Designing a minibinder against beta-transducin repeat containing protein-3

The target was beta-transducin repeat containing protein-3, from Bilateria, in a sequence that may represent a single domain. Its site lay across beta strands and adjoining loops, where hydrophobic and charged residues mingled.

Target sequence: MLRSSIGYDILGDEVWNTSTCEFVRTLNGHRRGIACLQYRDRLVVSGSSDNTIRLWDIECGACLRILEGHEELVRCIRFDNKRIVSGAYDGKIKVWDLQAALDPRAPAGTLCLRTLMEHTGRVFRSSLTNFK

Starting minibinder, 79 residues: MSKEEIKRAIEILEKALKKVEKSDVFLLPSFKGGLFVLVFIEGEEPEDFGELPPYDPEYEDLPKEEIIKKLIKALKEQL

This is the structural model for those sequences.
Amino acid sequence: MLRSSIGYDILGDEVWNTSTCEFVRTLNGHRRGIACLQYRDRLVVSGSSDNTIRLWDIECGACLRILEGHEELVRCIRFDNKRIVSGAYDGKIKVWDLQAALDPRAPAGTLCLRTLMEHTGRVFRSSLTNFK
Amino acid sequence: MSKEEIKRAIEILEKALKKVEKSDVFLLPSFKGGLFVLVFIEGEEPEDFGELPPYDPEYEDLPKEEIIKKLIKALKEQL
Repeated sequence: MLRSSIGYDILGDEVWNTSTCEFVRTLNGHRRGIACLQYRDRLVVSGSSDNTIRLWDIECGACLRILEGHEELVRCIRFDNKRIVSGAYDGKIKVWDLQAALDPRAPAGTLCLRTLMEHTGRVFRSSLTNFK
Repeated sequence: MSKEEIKRAIEILEKALKKVEKSDVFLLPSFKGGLFVLVFIEGEEPEDFGELPPYDPEYEDLPKEEIIKKLIKALKEQL
């Protein structure tokens, strides 16, 4: 028996099947509301007013990783195949190693690659060789 | 953005365009409104630069080459 790929859409914290227009599940775990997310393929990456970022497998709803480090609400998030980039209400932007975040053996302390400040980027650009 | 900052941003984006397969560009809504741009070029430290008003959400649907070209054009128009 062959099985078609199931399409999903995310509304708030709710996962919906686009083929059947039926509710599938809620992404549970953030202590406060989800403020931002991006979804592609099987991966959901969400940011919350609880200052955390969570990675989810949309098929089963499992939380794959929690990224801690932001000190204010995570207001925006984007990812590609290599990196997650998140912005918080305090103007900080963090760059995370996506492949390490998906590897359960990777230590939590190695996941954040960079922390940047909005509006001080001009100063940071003049000293970019030392961004760590 | 000052004129010098605009020229620097154009330089970064033109470098990314020459190495487009080894570059990544992230567009984030800025804390103060507008656009924050972060550019990665393989083998180099990431580069960022200030806001590009106005932000057009259609940019996120474009291939990265086209995004970079549009950003360069917008920045040149501010000179």

All structures and effects on binding were computed, so they are presumably sensible guesses, but none was measured. Each candidate was made from, and compared with, the best design so far, called the reference.

The first candidate carried F31K, in a binder loop where Phe31 rested against the target's Arg75 and Tyr89. It matched the reference in silico and was not kept. Lysine preserved those contacts and hydrogen-bonded to the backbone of Tyr89, perhaps offsetting a lost bond between binder Ser30 and target Glu118.

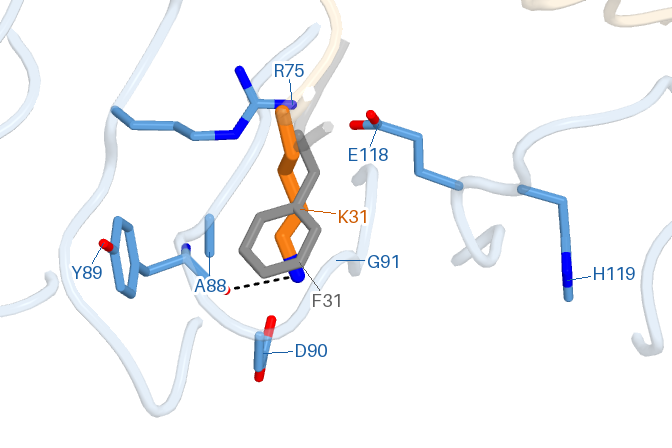
F31K, with the old side chain gray, the new one orange, and target residues including Arg75, Tyr89 and Glu118 blue. Throughout, dashed lines are the polar contacts of just the one model drawn; the text follows the consensus of the predictions, so the two can differ.

F40M changed the binder's second strand, where Phe40 touched target Arg83 and Val95. The result was a poorer predicted binder. The pose shifted and methionine reached only Arg83, suggesting that the broad ring had bridged the two residues better.

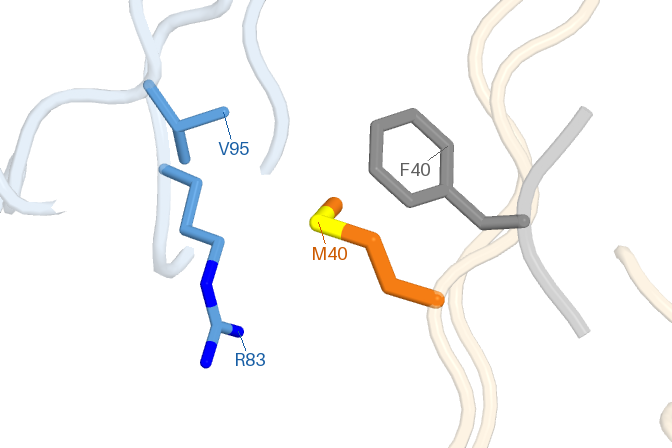
F40M beside target Arg83 and Val95.

In the binder's first strand, F26W replaced a ring nestled among target Arg78, Phe79, Asp80, Arg83 and Val85. This candidate greatly underperformed in silico. It could not be placed reliably on the target, possibly because tryptophan was too bulky for the space.

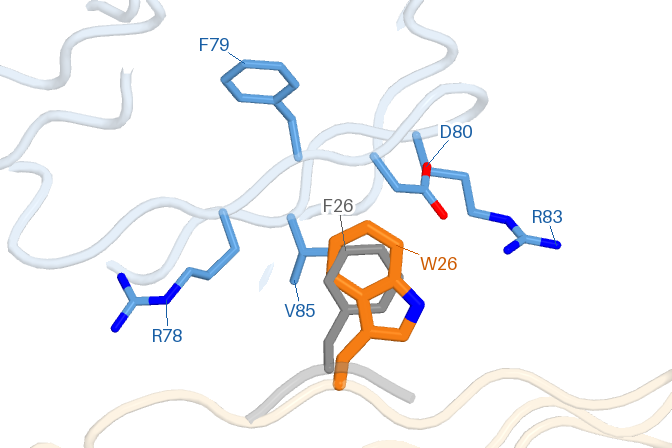
F26W among target Arg78, Phe79, Asp80, Arg83 and Val85.

L27W+L38A altered two strand residues of the binder: Leu27 grazed target Arg78, and Leu38 lay against target Val85 and Leu116. The pair made a far poorer predicted binder, with no dependable pose. Lost hydrophobic contact at position 38, added bulk at 27, or both could have been responsible.

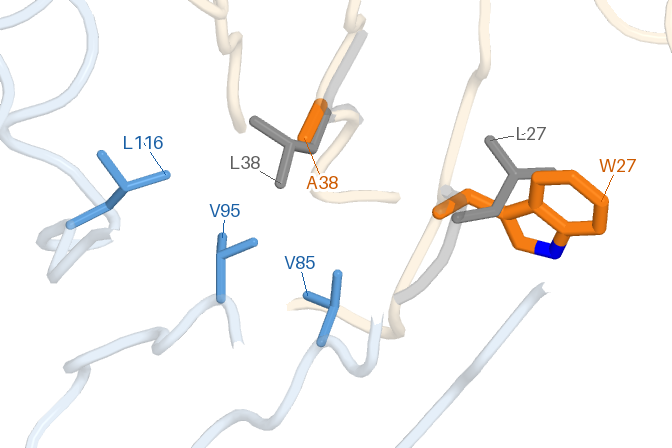
L27W+L38A overlaid on the reference pose, near target Val85, Val95 and Leu116.

P29V replaced a first-strand proline that touched target Cys76 and made a backbone hydrogen bond to target Arg75. It underperformed in silico by a wide margin, and its placement was uncertain. Proline restricts the backbone, and may have held this stretch in a shape suited to the site.

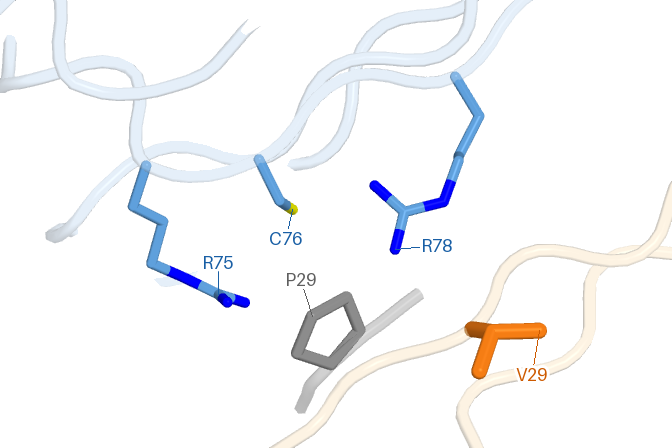
P29V overlaid on the reference pose, near target Arg75, Cys76 and Arg78.

F26Y added a hydroxyl to the binder ring lying among target Arg78, Phe79, Asp80, Arg83 and Val85. This candidate outperformed the starting design in silico and became the reference. In a shifted pose, tyrosine stayed against Asp80, Arg83 and Val85 and hydrogen-bonded to the first two. It probably satisfied these polar neighbors without demanding the room that tryptophan needed.

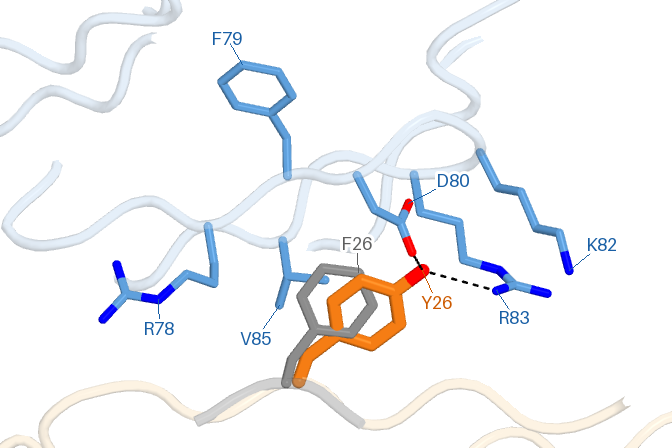
F26Y with target Asp80, Arg83, Val85 and their neighbors.

P46F+D48N changed a binder loop proline touching target Arg114 and a third-strand aspartate salt-bridged to target Arg122. Predicted binding was about the same, so the reference stood. The pose moved, leaving Phe46 brushing Arg114 and Asn48 brushing target Leu116 and Val123. These sparser contacts did not explain the even result.

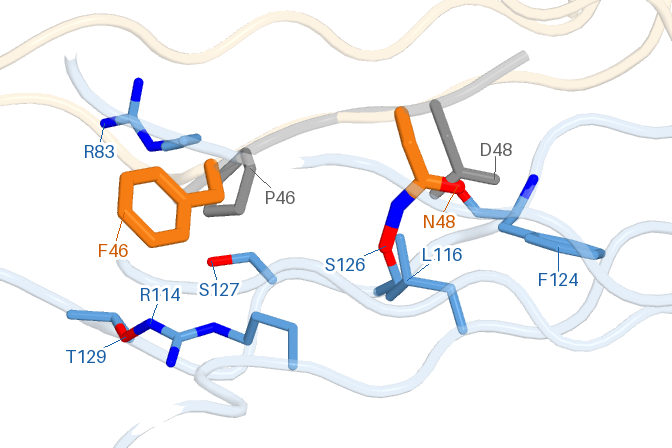
P46F+D48N with target residues including Arg114 and Leu116.

F36S+F40E exchanged two rings on the binder's second strand for polar groups. Phe36 had covered target Ile93 and Glu118, and Phe40 target Arg83 and Val95. A far poorer predicted binder resulted, lacking any trustworthy pose. The loss of hydrophobic surface was a likely cause, though the two effects could not be separated.

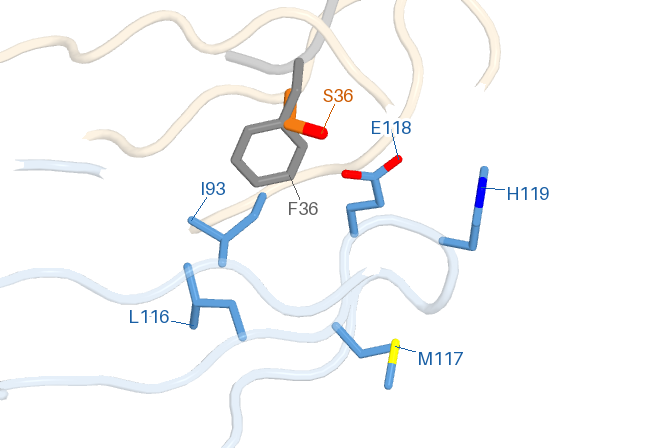
F36S near target Ile93, Leu116 and Glu118.

In S30T+F49Q, the binder's Ser30 had hydrogen-bonded to target Glu118, while its Phe49 had no lasting target contact. The candidate underperformed in silico. As the pose shifted, threonine touched Glu118 without the bond, and glutamine met target Phe124. Either substitution might have disturbed how the strands sat.

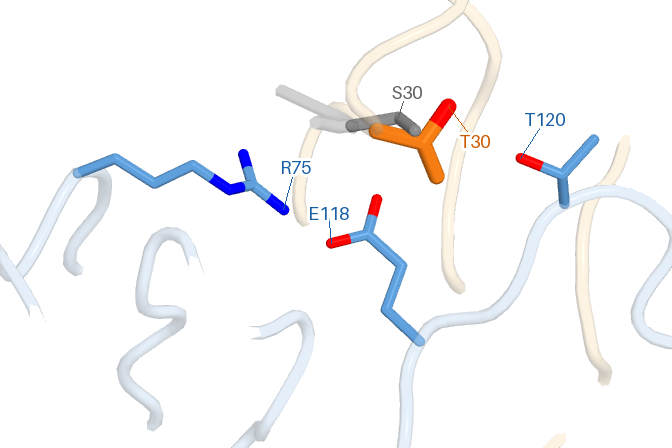
S30T near target Arg75, Glu118 and Thr120.

E5L+P29I altered the binder's first helix, where Glu5 touched target Val123, along with the proline beside target Arg75 and Cys76. It was a much poorer predicted binder, and no reliable pose emerged. The resemblance to P29V pointed toward the lost proline, although E5L may have contributed.

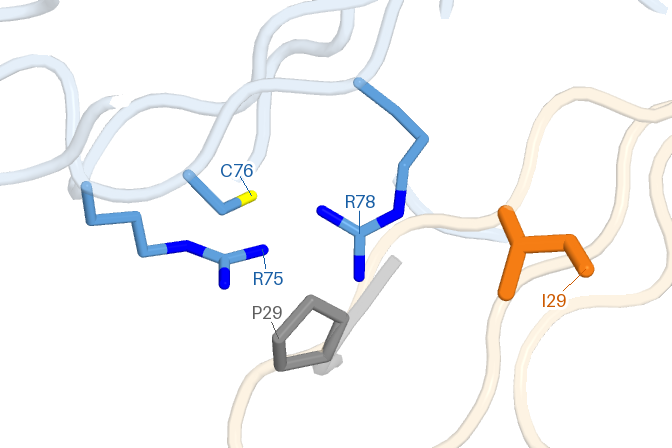
P29I overlaid on the reference pose, beside target Arg75, Cys76 and Arg78.

L28F+P29D changed the same binder proline and the adjacent leucine, which contacted target Cys76, Val85 and Ser86. In silico, it severely underperformed. The binder took a different pose, with Phe28 extending to target Ile93, Phe124 and Leu128, and Asp29 pairing its backbone with target Ser127. These new contacts apparently could not replace the original fit.

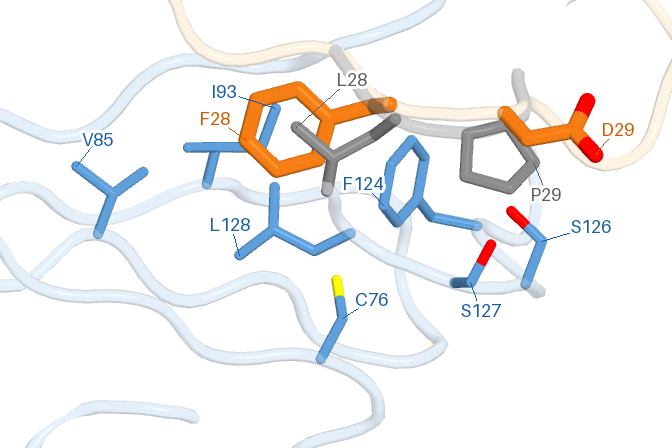
L28F+P29D with the reference overlaid on the new pose, near target Cys76, Phe124 and Ser127.

L27P+F31K replaced binder Leu27, which made a backbone hydrogen bond to target Arg78, and binder Phe31, which lay against target Arg75 and Tyr89. This was a better predicted binder, and both substitutions joined F26Y in the reference. In a shifted pose, binder Tyr26, Pro27 and Leu28 all pressed against Arg78, while Lys31 hydrogen-bonded to the backbone of Tyr89. F31K alone had been neutral in the starting design, so stiffening by proline may have helped, but L27P was never tested alone.

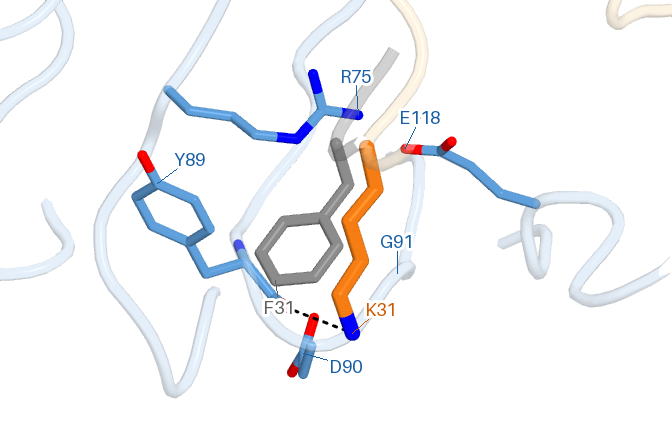
F31K near target Arg75, Tyr89 and Glu118.

P46F+E47D changed the binder's Pro46, resting on target Arg114, and its Glu47, which had no regular target partner. The candidate heavily underperformed in silico. The pose shifted, Phe46 met target Arg83 and Leu128, and Asp47 met target Arg125. Binder Glu45 lost its salt bridge to Arg114, suggesting that the loop had been displaced.

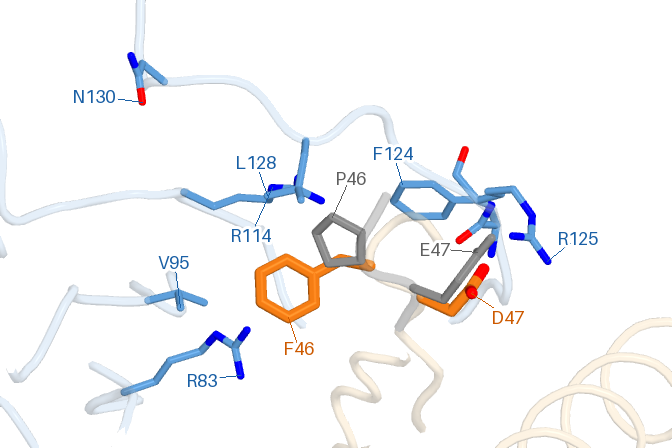
P46F+E47D near target Arg83, Arg114, Arg125 and Leu128.

I41E+K70E put acids in the binder's second strand and third helix, at positions without persistent target contacts. It proved a far poorer predicted binder. Glu41 formed a salt bridge with target Arg125, but in the shifted pose binder Tyr26 left target Arg78 and binder Leu38 left target Val85. The new pairing may have come at the expense of central packing.

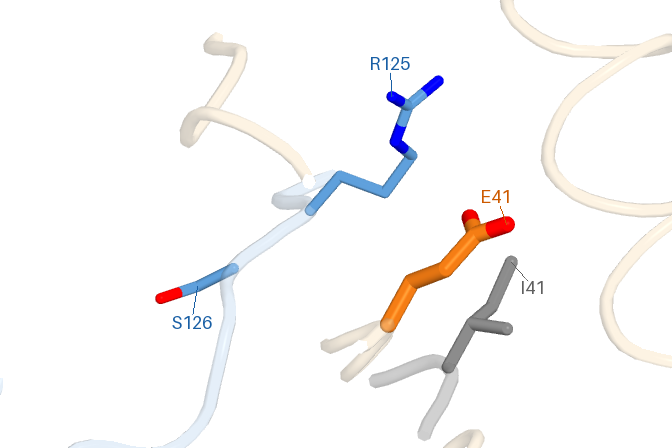
I41E with the reference overlaid on the new pose, beside target Arg125 and Ser126.

D48N removed the charge from binder Asp48, which now hydrogen-bonded to target His119. It underperformed in silico, although asparagine also bonded to His119. Charge may have mattered in this pose, but the contacts gave no clear reason, and the earlier P46F+D48N had made little difference.

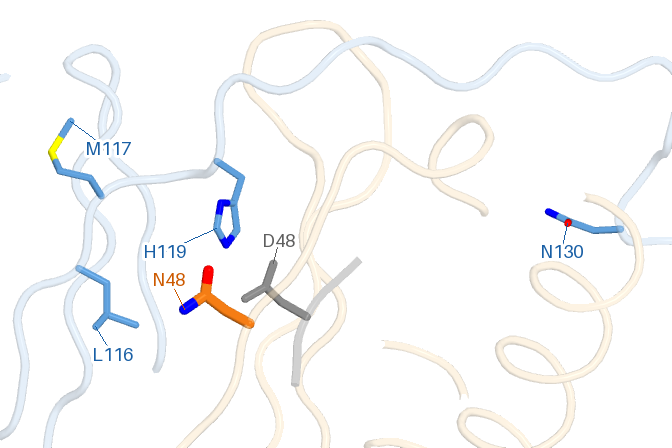
D48N near target Leu116, Met117 and His119.

M1W+E47D altered the binder's first residue, which grazed target Arg122, and its Glu47, which had no stable target contact. The outcome was a much poorer predicted binder. Tryptophan settled against target Val123, which did not explain the decline. Both candidates containing E47D fared badly, but neither isolated it.

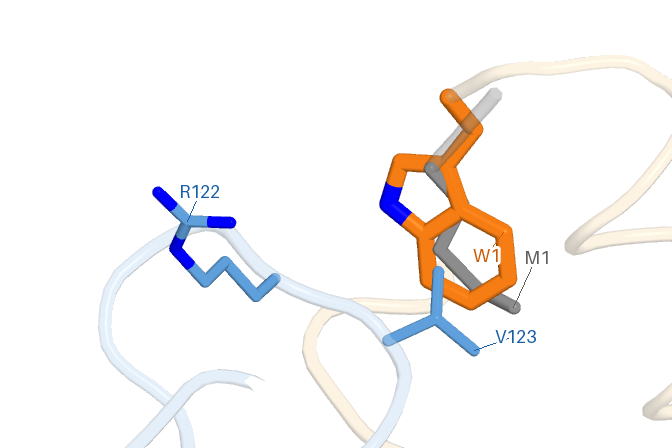
M1W beside target Arg122 and Val123.

E51P replaced a binder loop glutamate lying near the like charge of target Glu118. The candidate underperformed in silico despite removing that apparent repulsion. Proline only skimmed target His119, and binder Tyr26 and Tyr59 lost contacts with target Arg78. Those losses may have outweighed gains elsewhere, including a hydrogen bond from binder Tyr55 to the same arginine.

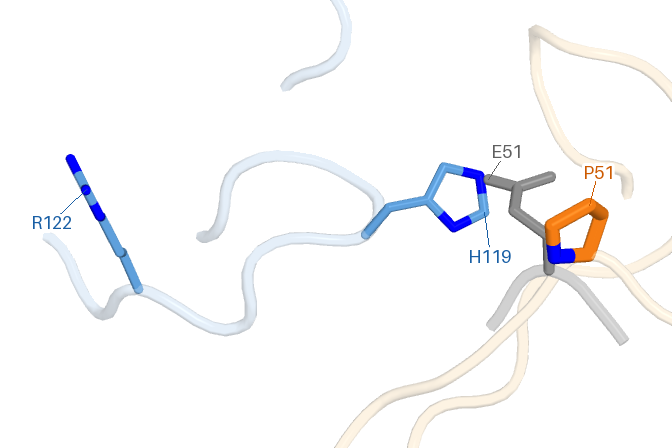
E51P near target His119 and Arg122.

E5W+F36M changed binder Glu5, now salt-bridged to target Arg122, and binder Phe36, lying over target Ile93 and Glu118. Together they gave a far poorer predicted binder. Both new residues kept those neighbors, but tryptophan could not form the salt bridge and methionine lacked the flat ring. Either difference could have mattered.

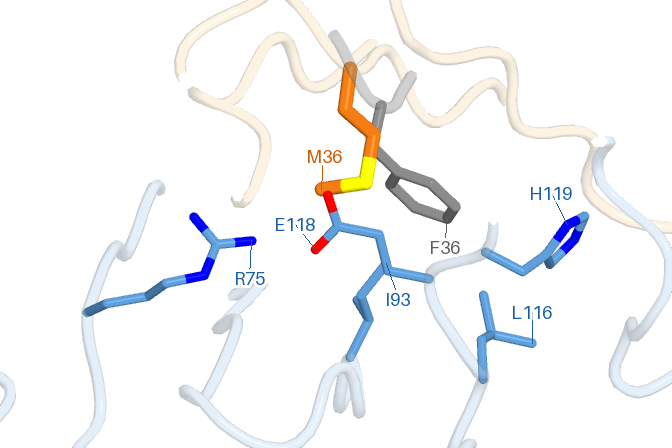
F36M near target Ile93, Leu116 and Glu118.

F40D put a short acid in place of the binder ring spanning target Arg83 and Val95. It underperformed sharply in silico. Aspartate formed a salt bridge with Arg83 but no longer touched Val95, while binder Leu38 lost target Val85 and binder Glu45 lost target Arg114. Taken with F40M, this suggested that broad hydrophobic coverage mattered more here than charge pairing.

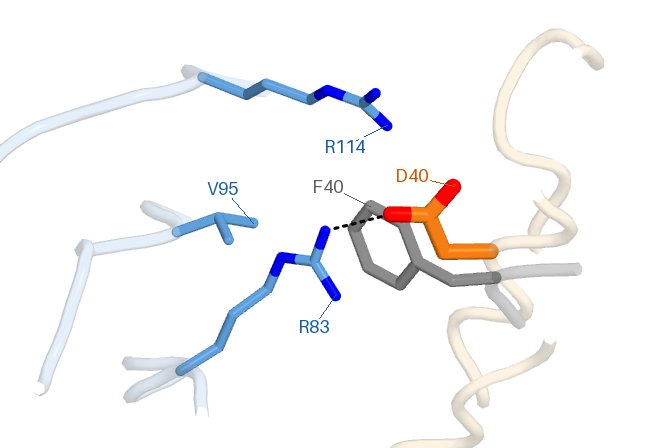
F40D near target Arg83, Val95 and Arg114.

The best design overall carried F26Y+L27P+F31K. It was a far better predicted binder than the starting design, and its interface was modelled with confidence.

Final sequence: MSKEEIKRAIEILEKALKKVEKSDVYPLPSKKGGLFVLVFIEGEEPEDFGELPPYDPEYEDLPKEEIIKKLIKALKEQL

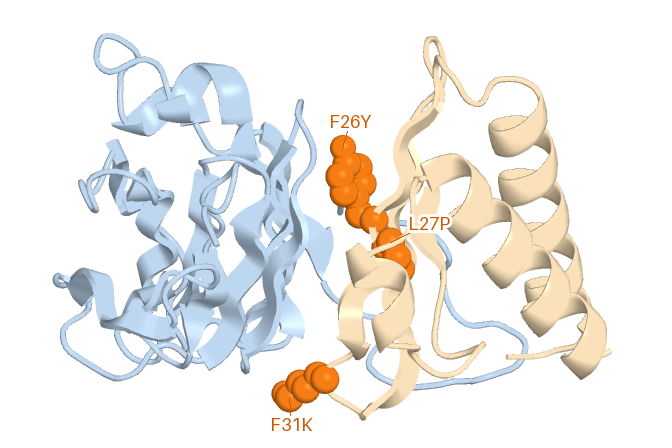
The final complex, with the target pale blue, the binder pale orange, and the side chains of F26Y+L27P+F31K as orange spheres.

The predictions favored an interface carried by the binder's first two strands. On the first, they favored tyrosine at 26 to hydrogen-bond with target Asp80 and Arg83, and proline at 29 beside target Cys76, with Leu28 retained between them. Proline at 27, against target Arg78, was favored together with lysine at 31, reaching the backbone of target Tyr89. On the second strand, the preferred side chains were large and hydrophobic: Phe36, Leu38 and Phe40 covered the target's Ile93, Val85, Leu116 and Val95, although only position 40 was tested alone.

Around the edge, the favored design kept binder Glu5, Glu45 and Asp48 paired with target Arg122, Arg114 and His119, respectively. The predictions argued against tryptophan at binder position 26, proline at 51, replacing Pro29, and making the second strand's hydrophobic residues smaller or charged, even where a new salt bridge formed.